User: The target is the autoproteolytic subunit of bacterial translesion error-prone DNA polymerase V.

Target sequence: MIDLENKTENNFLHKKQKHSGFPSPAGDYVENPININELLIKRASSTFLMRFKGNEMLFVGIKDNAILVIDRSITATNGNVVVASVDGNFICRRLIINNKKMLATACHKNSYIDIDLILDFEILGVVTSSINIY

Starting antibody Fv, numbered sequentially along each chain: VH: EVQLVQSGAEVKKPGSSVKVSCKASGGTFRNSLFSWVRQAPGQGLEWMGVISAYNGSTNYAQKFQGRVTITADESTSTAYMELSSLRSEDTAVYYCARAEKKKEQVPYWGQGTLVTVSS VL: NFMLTQPHSVSESPGKTVTISCTRSSGSIGSNRVQWYQQRPGSAPTTVIYEDNKRPSGVPDRFSGSIDSSSNSASLTISGLKTEDEADYYCQSDYALKKSWVFGGGTKLTVL

The predicted pose of the binder on its target:
């Protein structure tokens, strides 16, 4: 049973050489429980979750119905996956900042949005991870 | 307060080019998108393309790709649309329309410029 | 790519209410902002509704816009019709993914 009062055990990272409940041989290690919140949420006050729909981001490992972990506190840079508001609609795209500022899909046939042609554009945050649920 | 004043009517021959101007006042020119829309006699509105006045980025309707060039000049607060290889079916009133980013995003329209293409 | 379909014409008497529809052929009408333009004979278009349901400064509150997801359409409603409302009306949607505008075919409003 995991003790909810022990925050250091909320991290479910396991040592590879050890399983929970090993008999106590010398050199036994205690498996640290994986705490998904601690692993995926670096700054709780600036992190939020959204569900992604579609196949436009498959090549970065984001499947239809994936859960996006988004951090508002990160300044988006070239190559980041972001959630942005584009004329009142939320989308998830790769941010490209080179000669032009663009939003790109990550799929078989990519499409591009020129940010300078968007009337109402705002980056809501950087996607730091995604969770695919089967 | 936003006003768009377009250049005067033009009569052109097939195969030639026309360049229509759209002088803007009010608001912040650099923060604007300018669209060009045409209307043939008795017909509806047809979108031609858009430019960002910030950096000159453009996108054109596929029908006009290769014949239309849209530009903007911040120093004169003027957007331009040039249509080349004119045909009789290009006879229309050409409008510019302006919307300012992150403000009240109401498109404001110019008065229109009649371009007549006749042999 | 999608199309916007409007009735060719509508008519109604002064003081009454008219609704002009704008139906989207594919994808959701709510995916992109809808504008409405009024064009009186011989004049340039003017914006009467932007962002689905907002009125520019100077447009009377008897003009209203709405979205109906079930019919996949936008509507312009004009109450208290006046003879000066006789004009062509166009819906337009921003196609943000292709950075383009899509226009409906236009509706001629006659005020009898």
């Amino acid at each position: 049973m995991i003790d909810l009062e022990n925050k250091t055990e909320n991290n479910f990272l396991h040592k590879k050489q050890k399983h929970s409940g090993f008999p106590s041989p010398a050199g036994d290690y205690v498996e640290n429980p994986i705490n998904i919140n601690e692993l995926l949420i670096k700054r709780a006050s600036s992190t939020f979750l959204m569900r992604f729909k579609g196949n436009e981001m498959l090549f970065v490992g984001i499947k239809d119905n994936a859960i996006l972990v988004i951090d508002r506190s990160i300044t988006a840079t070239n190559g980041n996956v972001v959630v942005a508001s584009v004329d009142g609609n939320f989308i998830c795209r790769r941010l490209i900042i080179n000669n032009k500022k663009m939003l790109a899909t990550a799929c078989h046939k990519n499409s591009y949005i020129d940010i300078d042609l968007i009337l109402d554009f705002e980056i809501l945050g950087v996607v730091t991870s995604s969770i695919n649920i089967y | 307060e936003v006003q768009l004043v377009q250049s005067g009517a033009e009569v052109k021959k097939p195969g030639s080019s026309v360049k229509v101007s759209c002088k803007a006042s009010g608001g912040t020119f650099r923060n604007s998108l300018f669209s060009w829309v045409r209307q043939a006699p008795g017909q509806g509105l047809e979108w031609m393309g858009v430019i960002s006045a910030y950096n000159g980025s453009t996108n054109y309707a596929q029908k006009f790709q290769g014949r239309v060039t849209i530009t903007a000049d911040e120093s004169t607060s003027t957007a331009y649309m040039e249509l080349s290889s004119l045909r009789s079916e290009d006879t229309a009133v050409y409008y510019c329309a302006r919307a300012e980013k992150k403000k009240e995003q109401v498109p404001y329209w110019g008065q229109g410029t009649l371009v007549t293409v006749s042999s | 790519n999608f199309m916007l379909t409007q009735p060719h014409s509508v008519s109604e008497s002064p003081g009454k209410t008219v609704t002009i529809s704008c139906t989207r052929s594919s994808g959701s009408i709510g995916s992109n902002r809808v504008q409405w333009y009024q064009q009186r004979p011989g004049s340039a278009p003017t914006t009467v509704i932007y962002e689905d349901n907002k009125r520019p400064s100077g447009v009377p509150d008897r003009f209203s816009g709405s979205i109906d997801s079930s019919s996949n359409s936008a509507s312009l409603t004009i109450s208290g019709l006046k003879t000066e409302d006789e004009a062509d009306y166009y819906c337009q949607s921003d196609y943000a993914l292709k950075k383009s505008w899509v226009f409906g075919g236009g509706t001629k409003l006659t005020v009898l």

Reply: Every structure and binding outcome here comes from prediction, not measurement.

User: The first candidate is VH L33Y/V50W/Y54P/Q105H. VH Leu33 rests against target Leu117 and Leu119, VH Val50 against Leu117 and VH Gln105 against Leu119, while VH Tyr54 grazes target Asp116. What happens?

Reply: Computed binding goes down sharply, and no reliable pose emerges. Aromatic rings may crowd the target's leucines, though the substitutions cannot be judged separately. The starting design remains the template.

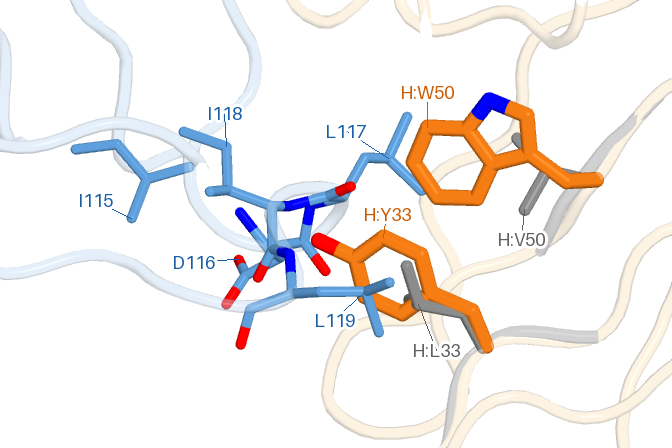
VH L33Y/V50W near target Leu117 and Leu119, with old side chains gray, new ones orange and target residues blue. In every panel, a dashed line is a polar contact in that particular model; the text follows the consensus of the predictions, so the two can differ.

User: What about VH S52M/Y54H/A99M/K101Y? VH Ser52 and Lys101 hydrogen-bond to the backbone of target Asp116, which VH Tyr54 skims. VH Ala99 and Lys101 lie against target Leu119.

Reply: It scores far below the template, with no dependable placement. Methionine may be too long for sites that hold serine and alanine, and tyrosine may not reproduce the lysine's hydrogen bond.

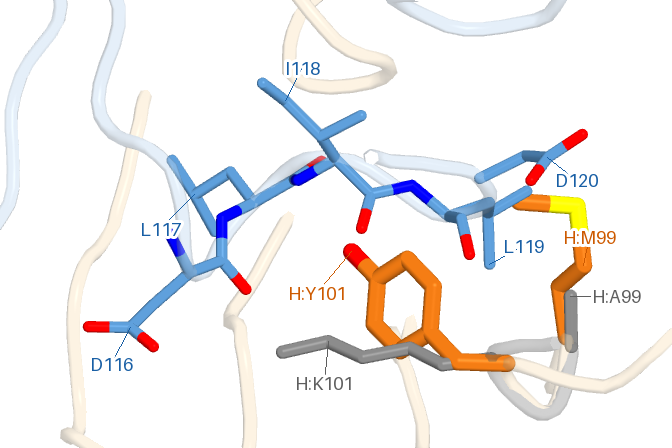
VH A99M/K101Y with target Asp116 through Asp120.

User: Next is VH S52V/N55P/T58V/E100D. In CDR-H2, VH Ser52 and Asn55 hydrogen-bond to target Asp116. VH Thr58 and Glu100 only brush target Leu117 and Leu119, respectively.

Reply: The modelled interface deteriorates severely, leaving the pose uncertain. Valine and proline side chains cannot form hydrogen bonds, so target Asp116 plausibly loses its partners. Proline could also reshape the loop.

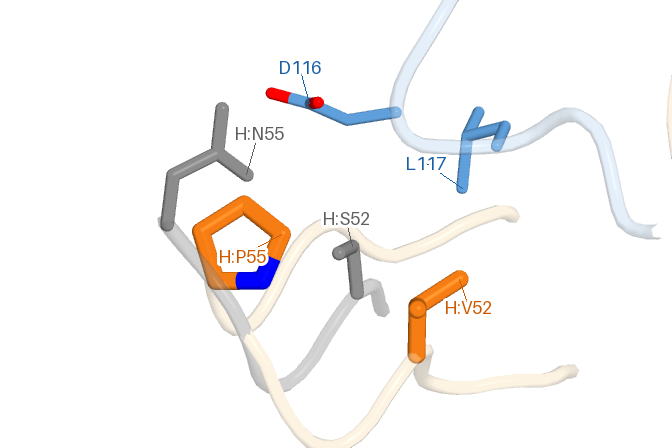
VH S52V/N55P beside target Asp116 and Leu117.

User: How does VH Q105K fare alone? This CDR-H3 glutamine leans on target Leu119.

Reply: Computed binding goes up, and this candidate becomes the template. VH Lys105 keeps the contact with target Leu119 and reaches Asp120, forming a salt bridge. Lysine probably suits the spot because its hydrocarbon stem can lie along the leucine while its positive tip meets the acid.

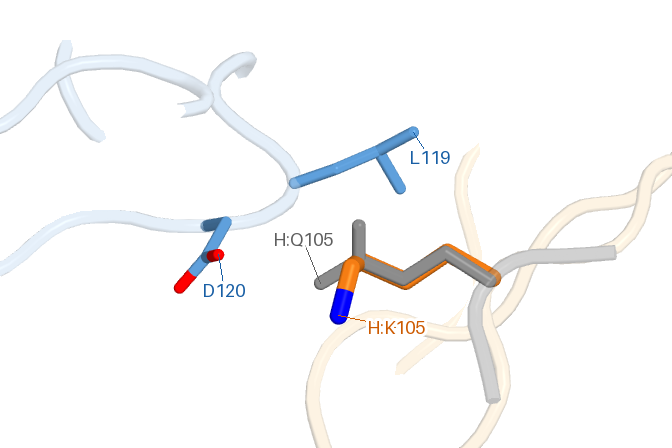
VH Q105K with target Leu119 and Asp120.

User: Consider VH S57N/K102E with VL S31T/L97F. VH Ser57 hydrogen-bonds to target Asp114 and touches Leu117, and VH Lys102 grazes target Leu119. The VL Ser31 backbone bonds to target Asn89, and VL Leu97 meets target Ile113.

Reply: This underperforms the template in silico. VH Asn57 keeps the bond to target Asp114 but loses Leu117, and VH Ser52 no longer nestles against target Asp116. VL Thr31 and Phe97 retain the old contacts, while VH Glu102 bonds to target Leu119, backbone to backbone. The lost CDR-H2 packing may explain the decline.

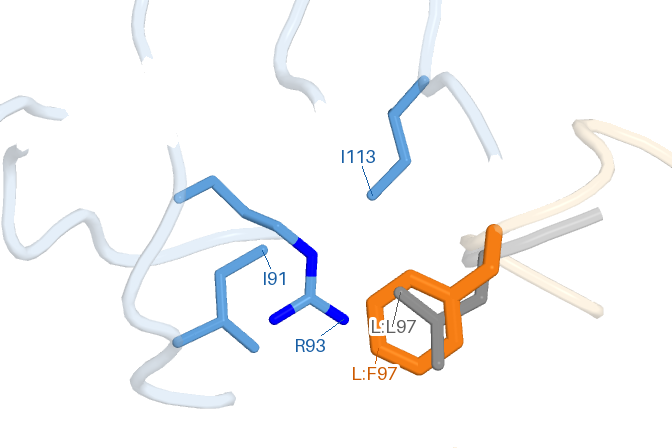
VL L97F near target Ile91, Arg93 and Ile113.

User: And VH S52A/E104P/K105Q with VL N32D? VH Ser52 bonds to the backbone of target Asp116, VH Glu104 has no stable partner, and VH Lys105 pairs with target Asp120. VL Asn32 just reaches target Asn89.

Reply: It scores far below the template, without a trustworthy pose. Removing the serine hydroxyl and the salt bridge could both matter, as could a proline in CDR-H3.

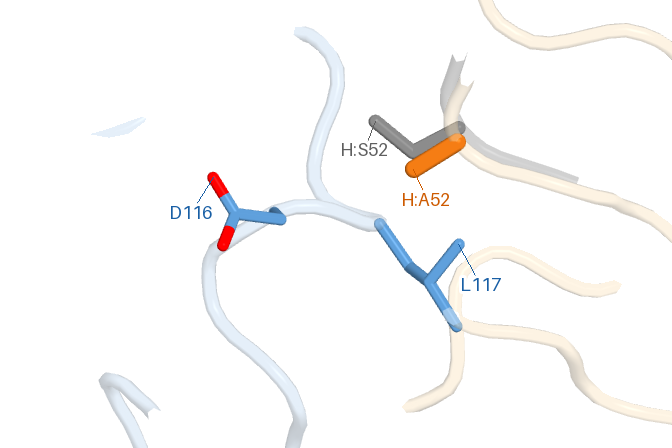
VH S52A beside target Asp116 and Leu117.

User: Now VH Y54F/S57G/K101S with VL R33N. VH Tyr54 skims target Asp116, VH Ser57 contacts target Asp114 and Leu117, and VH Lys101 contacts target Asp116 and Leu119. VL Arg33 bonds to the backbone of target Asp87 and forms a salt bridge with Asp120.

Reply: Computed binding is about level, so the template stays, but the antibody sits differently. VH Phe54 covers target Ile113, Leu117 and Ile118, and VH Ser101 bonds to target Asp114 and touches Leu117. VH Gly57 grazes target Leu119, and VL Asn33 has no lasting contact. New hydrophobic packing may offset the lost polar interactions.

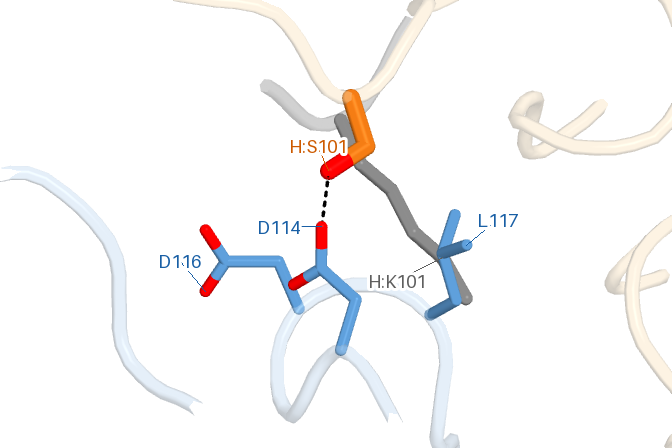
VH K101S with target Asp114, Asp116 and Leu117.

User: What of VH S52R/N55R/S57V with VL S31E? The old VH residues hydrogen-bond to target Asp116 or Asp114, and the VL Ser31 backbone to target Asn89.

Reply: Computed binding goes down steeply, and the pose is unresolved. Arginine might seem a natural partner for aspartate, but this patch may have room only for short polar groups. Valine also removes the hydroxyl at VH 57.

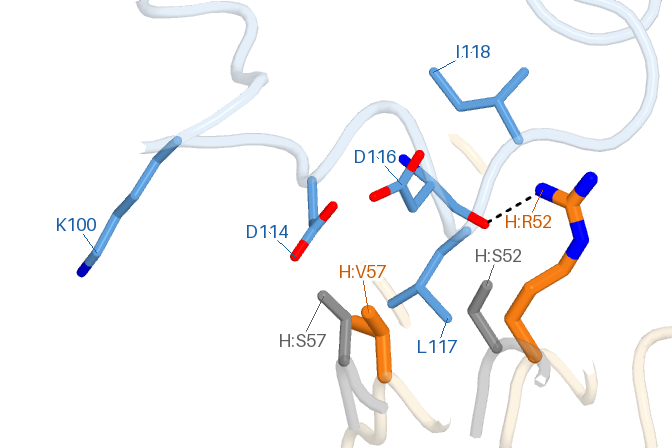
VH S52R/S57V near target Asp114, Asp116 and Leu117.

User: VL A96S changes a CDR-L3 alanine that lightly touches target Val86, Asp87 and Ile113. What follows?

Reply: It scores about the same as the template and is not carried forward. VL Ser96 gains a hydrogen bond to target Asp87, which perhaps only repays the cost of pulling both groups away from water.

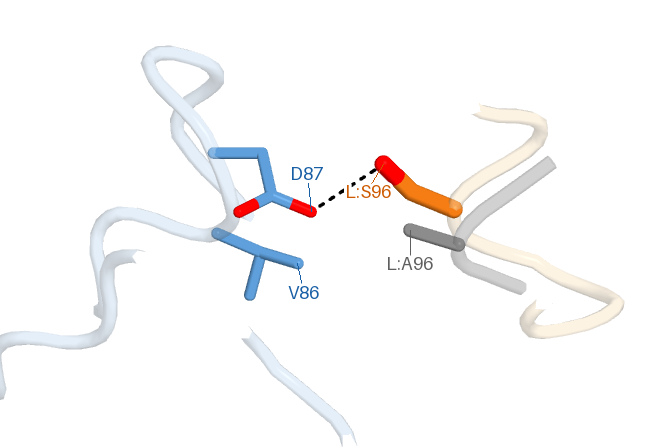
VL A96S beside target Val86 and Asp87.

User: Next comes VH L33W/S57H/K101Y with VL S31Q. VH Leu33 spans target Leu117 and Leu119. VH Ser57, VH Lys101 and VL Ser31 hydrogen-bond to target Asp114, Asp116 and Asn89, respectively.

Reply: It underperforms badly in silico, and no convincing complex forms. Each VH substitution brings a ring close to the target's leucines, so crowding is a reasonable guess.

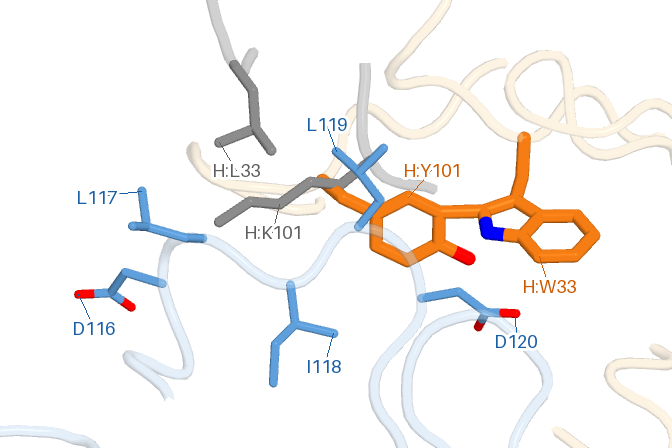
VH L33W/K101Y with target Asp116 through Asp120.

User: What does VL D52N do? This CDR-L2 aspartate has no persistent contact with the target.

Reply: The modelled interface is essentially unchanged, and the template stands. The asparagine finds no partner either, so the charge here probably lies too far away to matter.

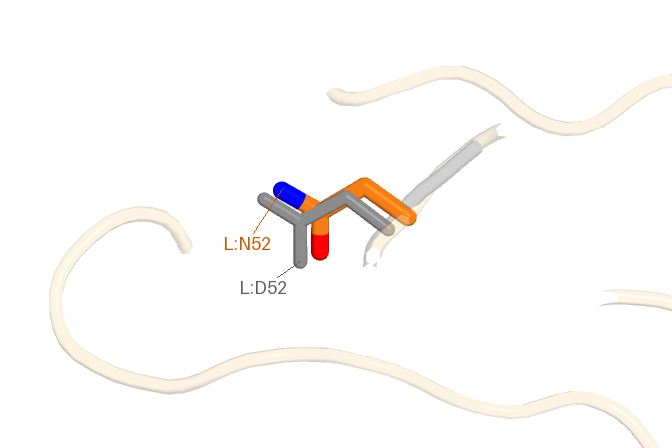
VL D52N, with no target residue close enough to be drawn.

User: How about VH S57Y with VL G30Q/N32Y/R33E? VH Ser57 contacts target Asp114 and Leu117. In CDR-L1, VL Gly30 and Asn32 brush target Asn89, while VL Arg33 engages target Asp87 and Asp120.

Reply: The candidate scores below the template and adopts another pose. VH Tyr57 lies against target Asp87 and Leu119, and none of the substituted VL residues holds a stable contact. Putting glutamate where arginine faces aspartates probably turns attraction into repulsion, though that effect is not isolated.

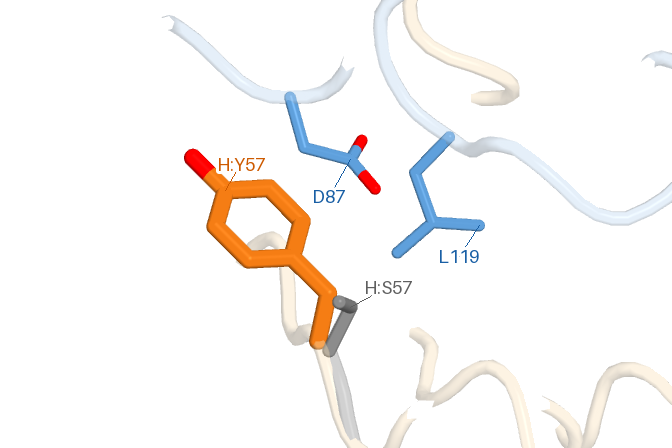
VH S57Y with target Asp87 and Leu119.

User: And VH V50W by itself? The CDR-H2 valine sits against target Leu117.

Reply: The modelled interface deteriorates drastically, with no credible pose. Here one substitution is enough, most likely because tryptophan cannot fit the space valine fills. It could also account for the first candidate's result, without clearing the other substitutions there.

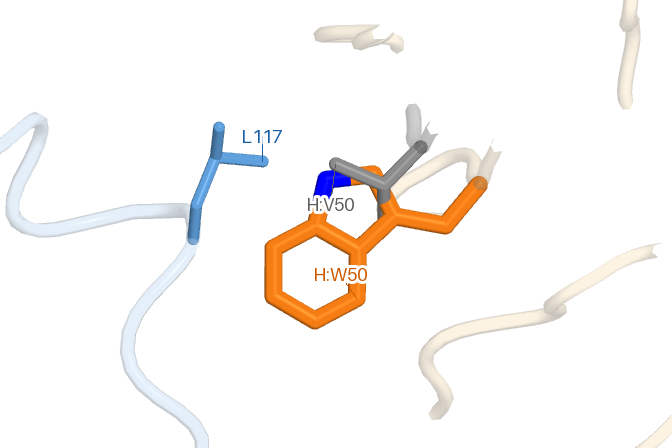
VH V50W beside target Leu117.

User: Take VH N55S/K105Q with VL N32D/K99N. VH Asn55 bonds to target Asp116, and VH Lys105 touches target Leu119 and pairs with Asp120. VL Asn32 grazes target Asn89, and VL Lys99 lies across target Ile113 and Leu117.

Reply: The modelled interface improves greatly, making this the template. VL Asn99 hydrogen-bonds to the backbone of target Asp114 and rests against Asp114 and Leu117. The restored VH Gln105 gives up the salt bridge but touches target Leu119 and bonds to its backbone. VH Ser55 keeps the bond to target Asp116, although VH Ser52 loses its own, and VL Asp32 stays marginal.

The new bonds to the target backbone may seat the loops more precisely, but no single substitution can take the credit. VH K105Q and VL N32D also appear in an earlier candidate that scores far below its template, so context matters.

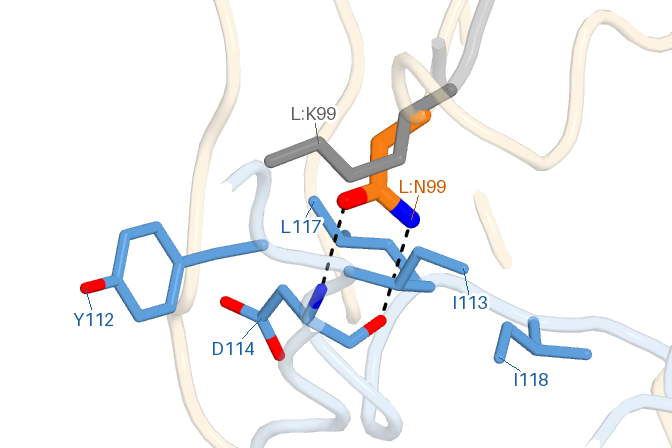
VL K99N near target Ile113, Asp114 and Leu117.

User: What happens with VH L33D? This CDR-H1 leucine contacts target Leu117 and Leu119.

Reply: Computed binding goes down a long way, and no pose is well supported, so the template is kept. Aspartate probably both removes hydrophobic packing and places a charge against nonpolar side chains.

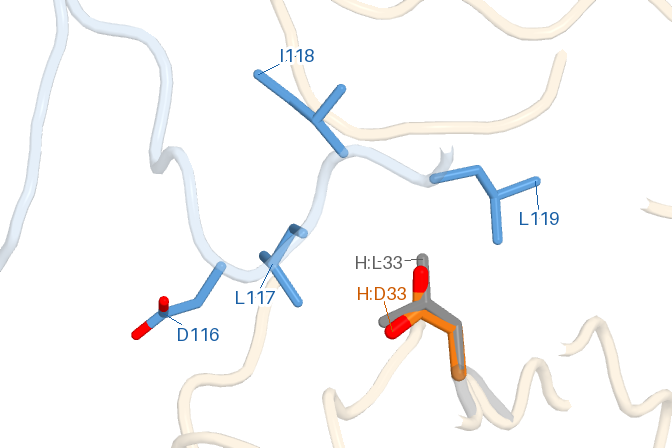
VH L33D with target Asp116 through Leu119.

User: Which design comes out best overall?

Reply: The one carrying VH N55S and VL N32D/K99N, with VH 105 back at its original glutamine. It far outperforms the starting design in silico, and its interface is predicted with confidence.

Its sequence: VH: EVQLVQSGAEVKKPGSSVKVSCKASGGTFRNSLFSWVRQAPGQGLEWMGVISAYSGSTNYAQKFQGRVTITADESTSTAYMELSSLRSEDTAVYYCARAEKKKEQVPYWGQGTLVTVSS VL: NFMLTQPHSVSESPGKTVTISCTRSSGSIGSDRVQWYQQRPGSAPTTVIYEDNKRPSGVPDRFSGSIDSSSNSASLTISGLKTEDEADYYCQSDYALKNSWVFGGGTKLTVL

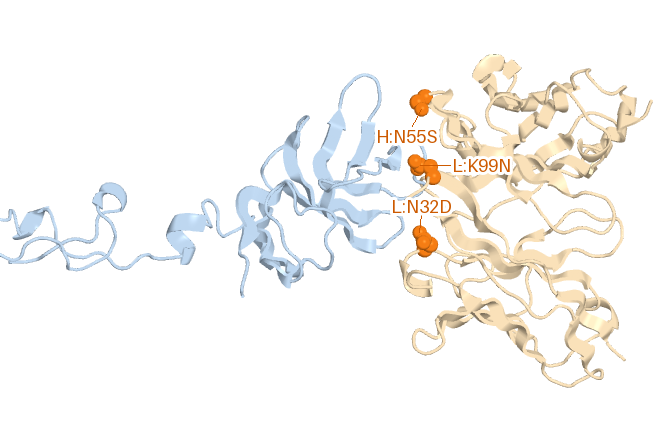
The whole final complex, with the target pale blue, the binder pale orange and side chains that differ from the start as orange spheres.

User: What does this target want from a binder?

Reply: The predictions favor modest nonpolar side chains against target Leu117 and Leu119, supplied by VH Leu33, Val50 and Ala99, with VL Leu97 on target Ile113.

Around that core they favor compact polar residues: VH Ser52, Ser55 and Ser57 at target Asp116 and Asp114. VL Asn99, VH Lys101 and VH Gln105 hydrogen-bond to the target backbone at Asp114, Asp116 and Leu119, respectively, while VL Arg33 supplies positive charge near target Asp87 and Asp120.

The clearest things to avoid are tryptophan at VH 50 and aspartate at VH 33, each sufficient to send computed binding far down. Combined substitutions suggest, less firmly, avoiding bulky residues or proline beside target Asp116 and an acid at VL 33. An added hydrogen bond does not always help, and the models appear to reward one only when the snug fit around the target's leucines is preserved.